The binder, a nanobody, covers a mixed surface on a protein adenylyltransferase from Methanocorpusculaceae. Strands bearing acidic and hydrophobic side chains run through the site, bordered by helices and loops that add charged, aromatic and aliphatic groups.

Target sequence: MPNYISIKETVLQKLEENLPEIRERFGIERIGIFGSVSRGEDTPDSDIDILYLFEKGRGGMNDIIPLERYLEEILGRKVDMVSMNYISPLIEPYIREDAIICGSPGAKV

Starting nanobody: QLQLVESGGGLVQAGGSMRLSCAASRNIEDFLVGWHRQAPGKQRELVAKIFQTLATYADSVKGRFTISRDNTKNTVYLQMNSLKVEDTAVYYCAARLISEPKRYWGQGTQVTVSS

Here is the predicted structure of the unmutated complex.
């Protein structure tokens, strides 16, 4: 795709702009991206891999399903939701290498 | 490499039920697995997806279809209840190792709902 520009920066900007609502409305403690979008290697048909953690006492189906729809709406792409609580040893290295968590100035994951 | 084989499709009357199976050639525990469908002349659409225990559905099938997985059999299922003529399509299983962009597809299985 010679004219395609990665959506990485746009996705990060939209997450940061909406972070207060994401936290307050959906009970999110931490949220970020990983995978091809975080590496700037996405294509026009790439889904956005979302890494998330709910605050204690949140995260039932009444939170996660509306959150997924909300994120797809603000980001303009399908998202795949991955909980920080379910990172297996097989996928942990991929997350550690490329995750970018919103709202953490200068911090790396 | 991952191979996916769908089965369970066929002809069913409206209001009926059908269960599709997607057998994987290896363990798929860390894969996101989805069922997609394509009706004649339409774009392929996601119907349901599952990663570990989290399942989500297209609005058009919510409450009627259930996706589930049995990791001991490397198999993902789509239970389809209260079928409508508009559910008629070729149903495809797809899987992606989370964090990787590559998606593996099965050959598809035809589901035909007659009135």
């Amino acid at each position: 795709m010679p004219n395609y520009i990665s959506i990485k920066e746009t996705v990060l900007q939209k997450l940061e702009e909406n972070l207060p609502e994401i936290r307050e409305r959906f009970g999110i403690e931490r949220i970020g991206i990983f995978g091809s979008v975080s590496r700037g290697e996405d294509t026009p048909d790439s889904d956005i891999d979302i890494l998330y953690l709910f605050e204690k006492g949140r995260g039932g189906m009444n939170d996660i399903i509306p959150l997924e729809r909300y994120l797809e709406e603000i980001l303009g792409r399908k998202v795949d939701m991955v909980s920080m609580n379910y990172i297996s040893p097989l996928i942990e290295p991929y997350i550690r290498e490329d995750a970018i968590i919103c709202g953490s100035p200068g911090a790396k994951v | 490499q991952l191979q996916l084989v769908e089965s369970g499709g066929g002809l069913v009357q409206a209001g009926g039920s059908m269960r599709l199976s997607c057998a994987a050639s290896r363990n798929i525990e860390d894969f996101l697995v989805g069922w997609h469908r394509q009706a004649p002349g339409k774009q392929r659409e996601l119907v349901a997806k599952i990663f570990q225990t989290l399942a989500t559905y297209a609005d058009s099938v919510k409450g009627r279809f259930t996706i589930s997985r049995d990791n001991t059999k490397n198999t993902v299922y789509l239970q389809m209840n209260s079928l409508k003529v508009e559910d008629t399509a070729v149903y495809y299983c797809a899987a992606r190792l989370i964090s990787e962009p590559k998606r593996y597809w099965g050959q598809g299985t035809q589901v035909t709902v007659s009135s």

All structures and binding outcomes here are computed estimates, and none has been measured. Residues are numbered sequentially along each chain, not by an antibody scheme. Each step applies its swaps to the incumbent, the best nanobody so far, and is judged against it. Swaps carry forward only when they bring a predicted gain.

## Step 1: Positions 52 and 99

Q: The binder's Q52, in CDR2, lies against target Y86 and hydrogen-bonds to its backbone. S99, in CDR3, rests on target F34 and Y94. What does Q52→D + S99→Y do?

A: The variant is predicted to bind more weakly, and the model cannot place it reliably. The shorter aspartate may miss the backbone bond, or tyrosine may crowd the target's rings.

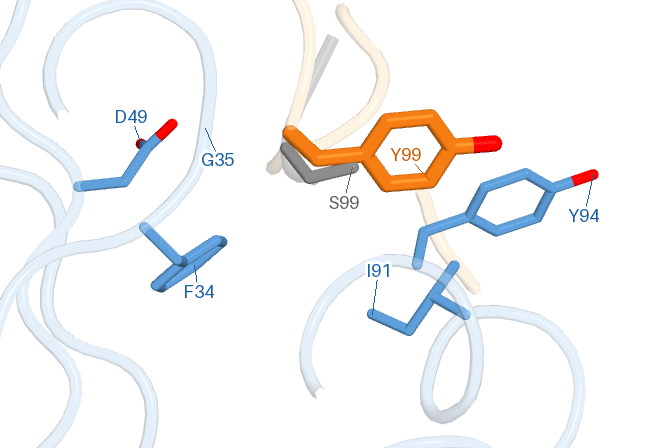
S99→Y near target F34, I91 and Y94, with the old side chain gray, the new one orange and target residues blue. In every panel, a dashed line is a polar contact in that particular model; a bond that most other predictions lack is treated as absent in the text.

## Step 2: Two methionines

Q: In CDR3, I98 nestles among target F34, V82 and I91, while E100 only grazes target Y94. How does I98→M + E100→M fare?

A: This is a large predicted loss, with no dependable bound structure. Isoleucine had the more substantial contacts, so losing its branched shape is the likelier cause, though the swaps are not separated.

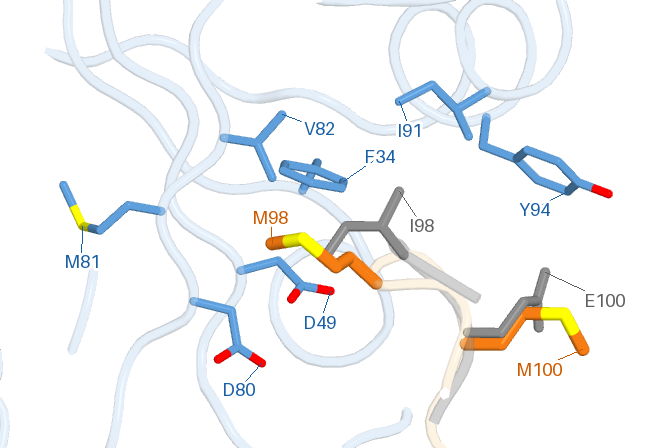
I98→M + E100→M, overlaid on the earlier pose, with target F34, V82, I91 and Y94.

## Step 3: Positions 56 and 99

Q: T56 in CDR2 leans on target E68, and the binder's S99 meets target F34 and Y94. What follows from T56→G + S99→T?

A: The pair is predicted to weaken binding, and its contacts are uncertain. Glycine removes the side chain that met the target's helix, and a branched threonine may fit poorly in CDR3.

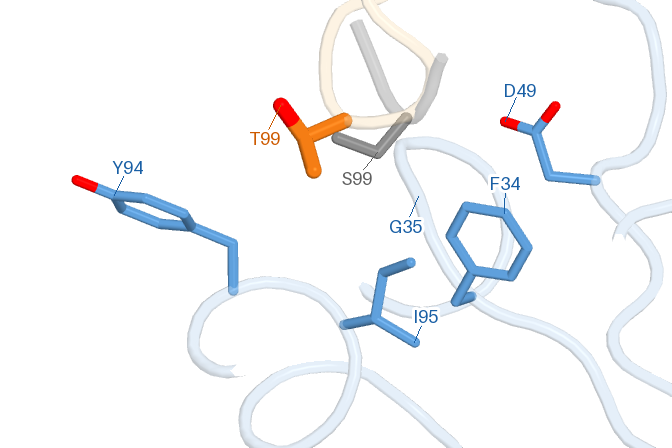
S99→T beside target F34, G35 and Y94.

## Step 4: Positions 30 and 96

Q: D30 in CDR1 hydrogen-bonds to target S88 and touches target L90 and I91. R96 in CDR3 forms salt bridges with target D49 and D80. What about D30→T + R96→L?

A: A much weaker binder is expected. No reliable pose emerges, but leucine cannot pair with the target's aspartates, which makes the missing arginine the main suspect.

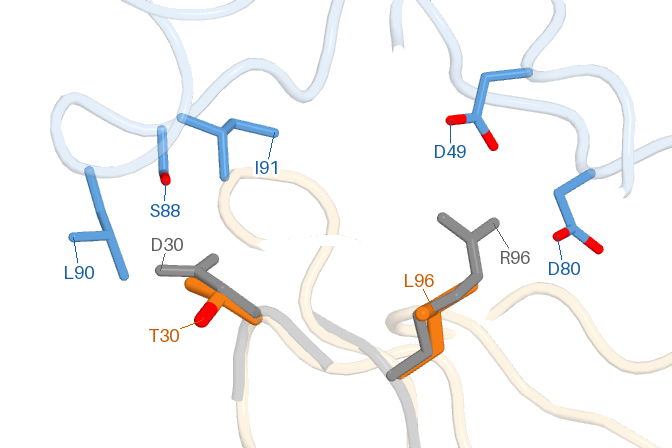
D30→T + R96→L, overlaid on the earlier pose, with target D49, D80, S88 and L90.

## Step 5: Valine at 56

Q: The binder's T56 sits against target E68. What happens with T56→V, which trades a hydroxyl for a methyl?

A: By the model, this variant is less likely to bind, and its placement is unclear. Since the shape hardly changes, a polar group probably suits the neighboring glutamate better.

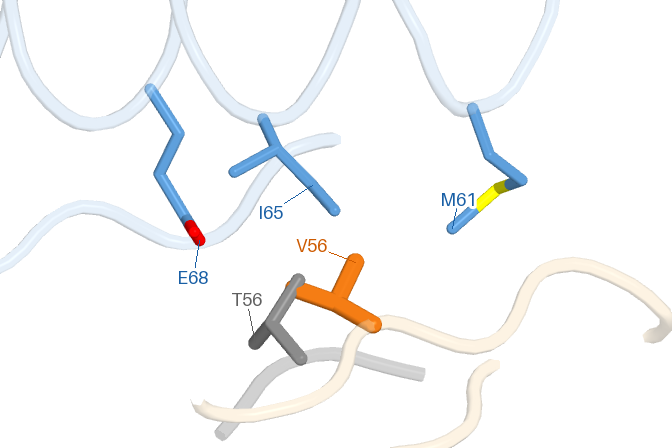
T56→V beside target M61, I65 and E68.

## Step 6: Phenylalanine and valine

Q: The binder's Q52 bonds to the backbone of target Y86, and its I98 contacts target F34, V82 and I91. What is the effect of Q52→F + I98→V?

A: Binding is predicted to weaken. With no trustworthy structure, two explanations stay open: phenylalanine cannot make the side-chain hydrogen bond, and valine may underfill the hydrophobic patch.

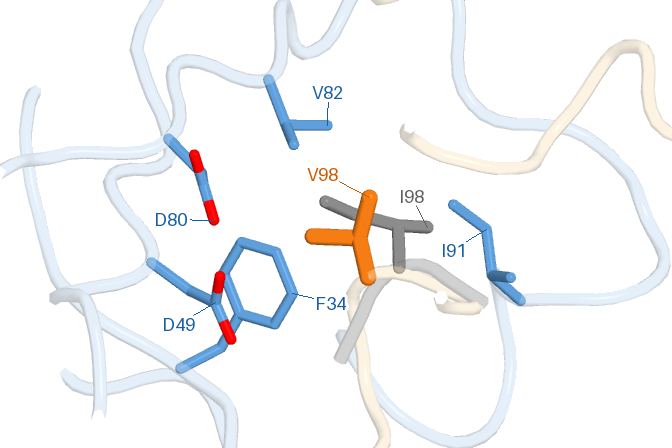
I98→V among target F34, V82 and I91.

## Step 7: Lysine and tyrosine

Q: Again, binder Q52 lies on target Y86, and binder I98 on the patch around target F34. How does Q52→K + I98→Y compare?

A: It is predicted to bind far more weakly and finds no convincing pose. Tyrosine may be too bulky and polar for the patch, although the lysine could also contribute.

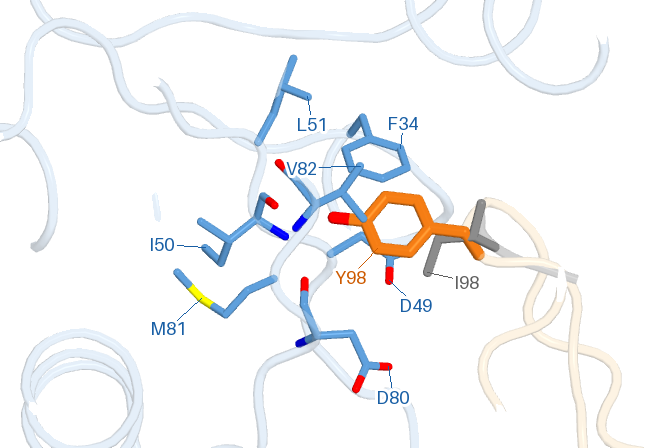
I98→Y, overlaid on the earlier pose, with target F34, D49, D80 and V82.

## Step 8: Positions 99 and 101

Q: In CDR3, S99 touches target F34 and Y94, while P101 has no consistent partner. What comes of S99→G + P101→A?

A: The variant is predicted to bind more tightly and becomes the incumbent. The backbone of G99 hydrogen-bonds to target R39 and D49, and A101 brushes target S36 and S46. Glycine's flexibility, release from the proline ring, or both may let the loop settle against these polar groups.

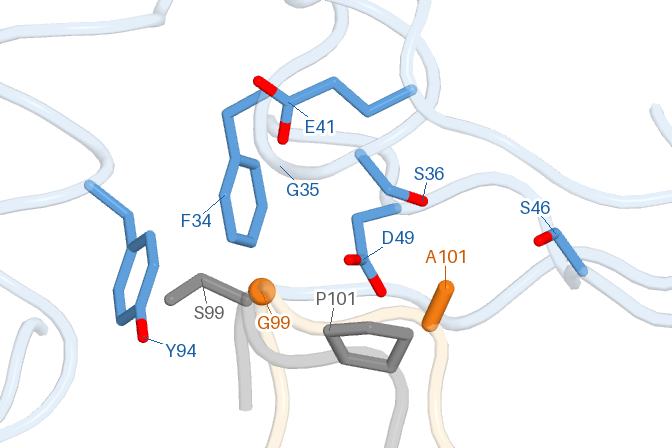
S99→G + P101→A near target F34, S36, S46 and D49.

## Step 9: Asparagine at 103

Q: R103 in CDR3 makes a salt bridge with D47 in a target loop. What does R103→N do?

A: This single swap brings a large predicted loss, leaving no reliable pose. Asparagine is neutral and shorter, which suggests that the site needs arginine's charge, reach or both.

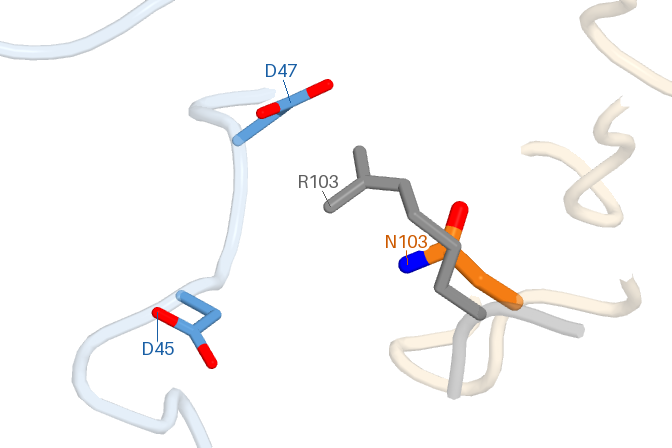
R103→N beside target D45 and D47.

## Step 10: Positions 32 and 49

Q: L32 in CDR1 rests on target D80. K49 in CDR2 forms salt bridges with target E68 and D80 and bonds to the backbone of target V79. How does L32→F + K49→V fare?

A: The model finds it much less likely to bind and gives no firm placement. Valine would leave the target's acids without their lysine partner, and phenylalanine may add crowding.

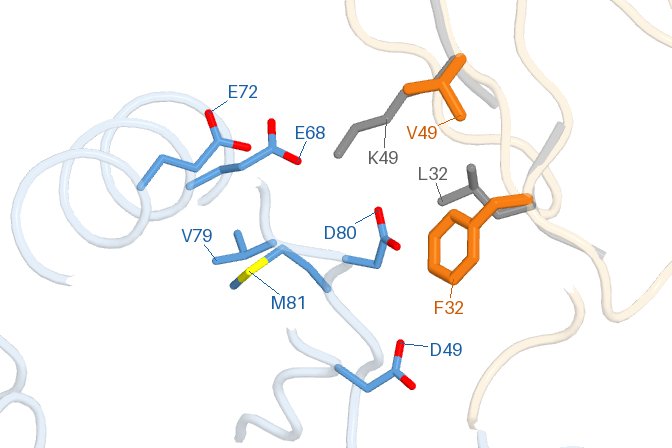
L32→F + K49→V, overlaid on the earlier pose, with target E68, V79 and D80.

## Step 11: Two asparagines

Q: Binder K49 bridges target E68 and D80, and the backbone of binder G99 bonds to target R39 and D49. What follows from K49→N + G99→N?

A: A weaker binder is expected, with contacts unresolved. The first swap removes a positive charge and the second may restrict the loop, so either could be responsible.

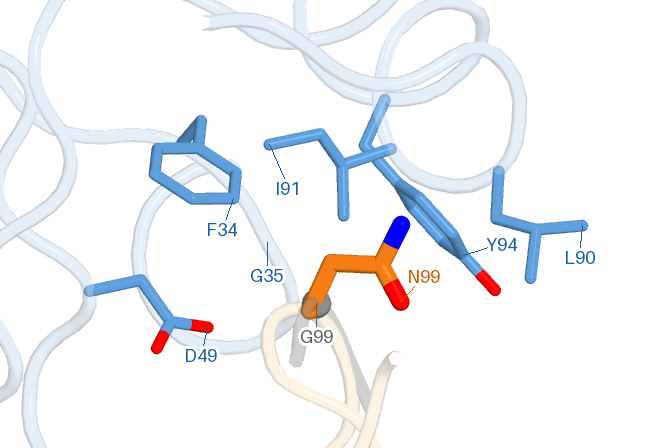
G99→N, overlaid on the earlier pose, with target F34, D49 and Y94.

## Step 12: Positions 49 and 56

Q: The incumbent's K49 pairs with target E68 and D80, while its T56 now only skims target I65 and E68. What about K49→L + T56→H?

A: These swaps are predicted to weaken binding sharply. The complex is too uncertain to read, but losing lysine's salt bridges probably matters more than altering threonine's light contact.

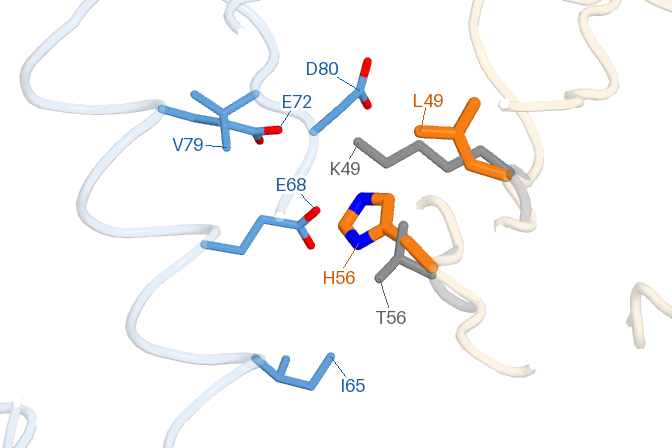
K49→L + T56→H, overlaid on the earlier pose, with target I65, E68 and D80.

## Step 13: Positions 99 and 103

Q: Binder G99 bonds through its backbone to target R39 and D49, and binder R103 pairs with target D47. What is the effect of G99→F + R103→S?

A: The predicted loss is large, and no pose is dependable. Given step 9, removing the arginine could suffice, so phenylalanine's share is unknown.

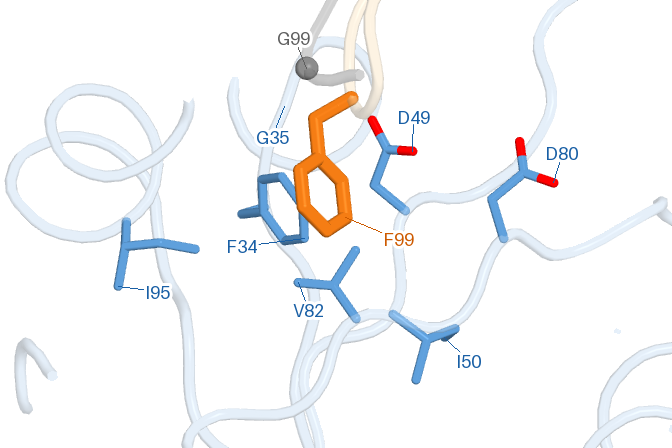
G99→F, overlaid on the earlier pose, with target F34, G35 and D49.

## Step 14: Leucine at 99

Q: The binder's G99 reaches target R39 and D49 using only its backbone. What happens with G99→L?

A: The variant is predicted to bind far more weakly and cannot be placed with confidence. With just one swap, the result points to glycine itself: a bulky side chain probably keeps the loop from lying close enough for those bonds.

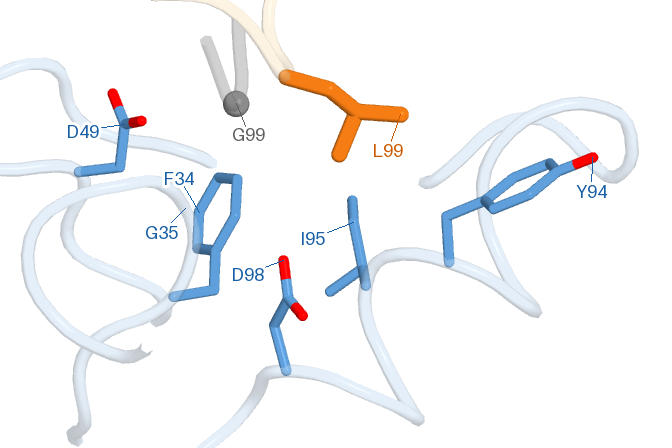
G99→L near target F34, D49, Y94 and I95.

## Step 15: Positions 30 and 99

Q: Binder D30 bonds to target S88 and touches target L90, while binder G99 bonds to target R39 and D49. How does D30→T + G99→F compare?

A: It is expected to be a weaker binder. T30 lies against target L90 and I91, without the serine bond. F99 meets target I91 and Y94 and keeps the backbone bond to target R39, but loses the one to target D49. The added hydrophobic contact apparently does not repay the lost bonds.

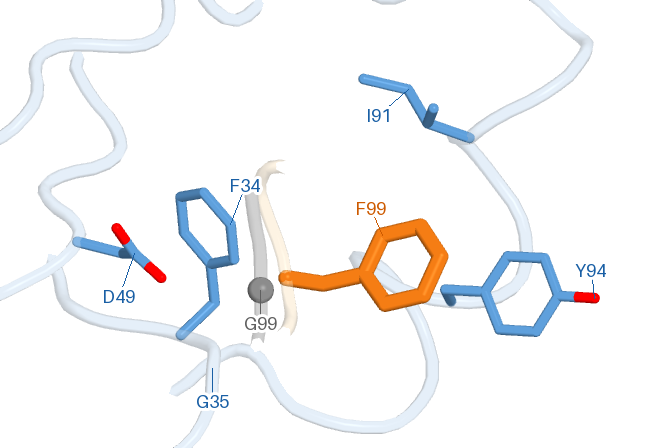
G99→F beside target D49, I91 and Y94.

## Step 16: Isoleucine at 30

Q: The binder's D30 still hydrogen-bonds to target S88 and rests on target L90. What does D30→I do?

A: It is predicted to strengthen binding, and the swap joins the incumbent. I30 gives up the hydrogen bond and sits against target L90 and I91. Elsewhere, binder F51 reaches target I91, and binder E100 gains a salt bridge with target R39. A hydrophobic side chain seems to suit this greasy stretch of loop better than a charge. Threonine here was only tried alongside other swaps, so its own effect is unknown.

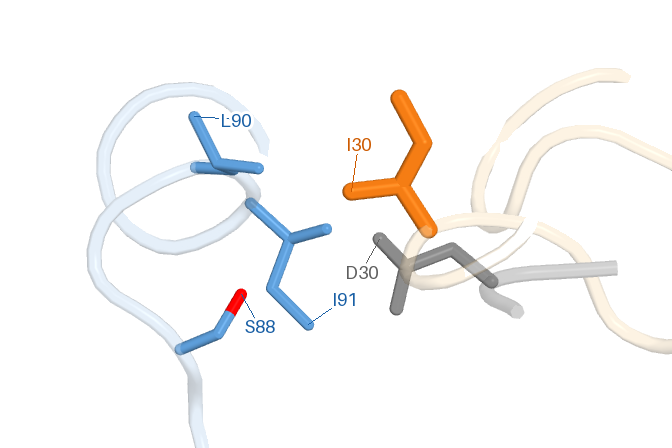
D30→I beside target S88, L90 and I91.

## Step 17: Positions 98 and 99

Q: Binder I98 contacts target F34, V82 and I91. The binder's G99 backbone now bonds to that of target S36, as well as to target R39 and D49. What comes of I98→W + G99→V?

A: By the model, binding becomes far less likely, with no clear pose. Tryptophan may overfill the patch, and valine may block the backbone shape that glycine allows.

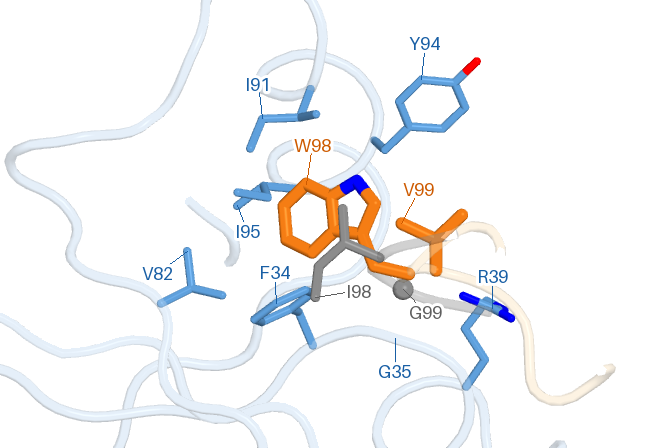
I98→W + G99→V among target F34, R39, V82 and I91.

## Step 18: Positions 51 and 99

Q: F51 in CDR2 lies on target V82 and I91, and binder G99 bonds to target S36, R39 and D49. How does F51→Y + G99→L fare?

A: A much weaker binder is predicted. Y51 keeps only target V82. L99 touches target F34, I91, Y94 and I95, but the backbone bonds are gone. Leucine alone gave a large predicted loss in step 14, so tyrosine need not be the cause.

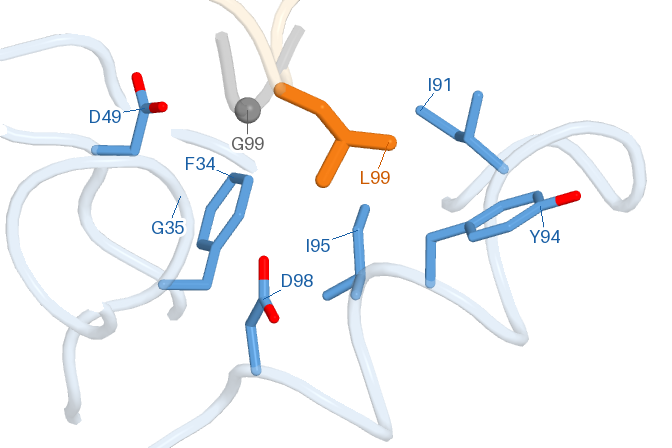
G99→L among target F34, I91, Y94 and I95.

## Step 19: Positions 32 and 51

Q: Binder L32 leans on target D80, and binder F51 on target V82 and I91. What follows from L32→V + F51→M?

A: This is a predicted gain, and both swaps are kept. V32 still touches target D80, while M51 retains only target V82. Binder E29 gains a hydrogen bond to target S88, and binder Q52 now meets target V82 and bonds to the backbone of target S83. Binder I98 loses contact with target V82. Slimmer side chains may let the loops reseat, but neither swap can be credited alone.

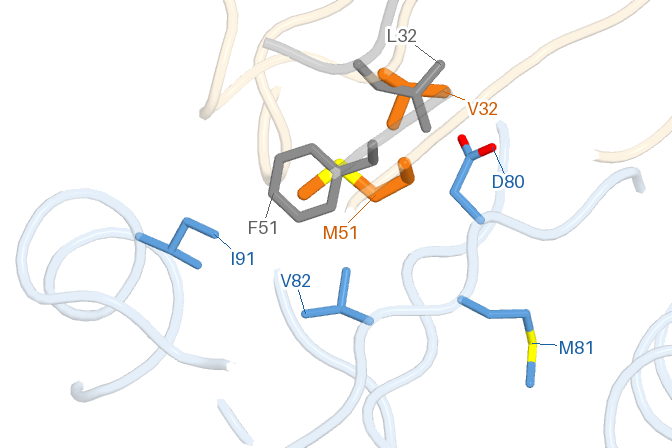
L32→V + F51→M near target D80, M81, V82 and I91.

## The resulting design

The best design carries D30→I + L32→V + F51→M + S99→G + P101→A. It is predicted to bind far more tightly than the start, and its interface is modelled with moderate confidence.

Final sequence: QLQLVESGGGLVQAGGSMRLSCAASRNIEIFVVGWHRQAPGKQRELVAKIMQTLATYADSVKGRFTISRDNTKNTVYLQMNSLKVEDTAVYYCAARLIGEAKRYWGQGTQVTVSS

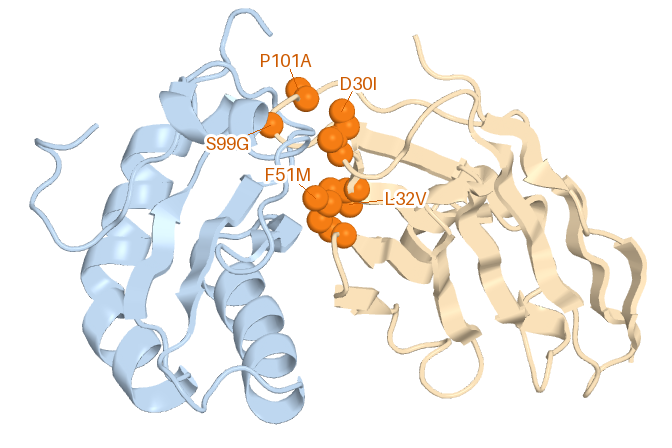
The whole final complex, with the target pale blue, the binder pale orange and side chains that differ from the start as orange spheres.

## What this target wants

The predictions favor long, positively charged side chains facing the target's acids: binder K49 with target E68 and D80, binder R96 with target D49 and D80, and binder R103 with target D47. Every variant that neutralizes one is a predicted loss, though only R103 was changed alone.

They also favor medium-sized aliphatic groups on the hydrophobic surface. Binder I30 covers target L90, I91 and Y94, and binder I98 meets target F34, I91 and Y94. The binder's V32 and M51, supported only as a pair, lie along the target strand at D80 and V82.

At binder position 99 they favor glycine, whose backbone bonds to target S36, R39 and D49. Polar side chains appear to suit binder positions 52 and 56, where glutamine bonds to the target backbone and threonine to target E68.

The predictions argue against removing the positive charges, replacing the binder's I98 or stripping the hydroxyl from its T56. They also disfavor bulk at binder position 99, even when it adds hydrophobic contact.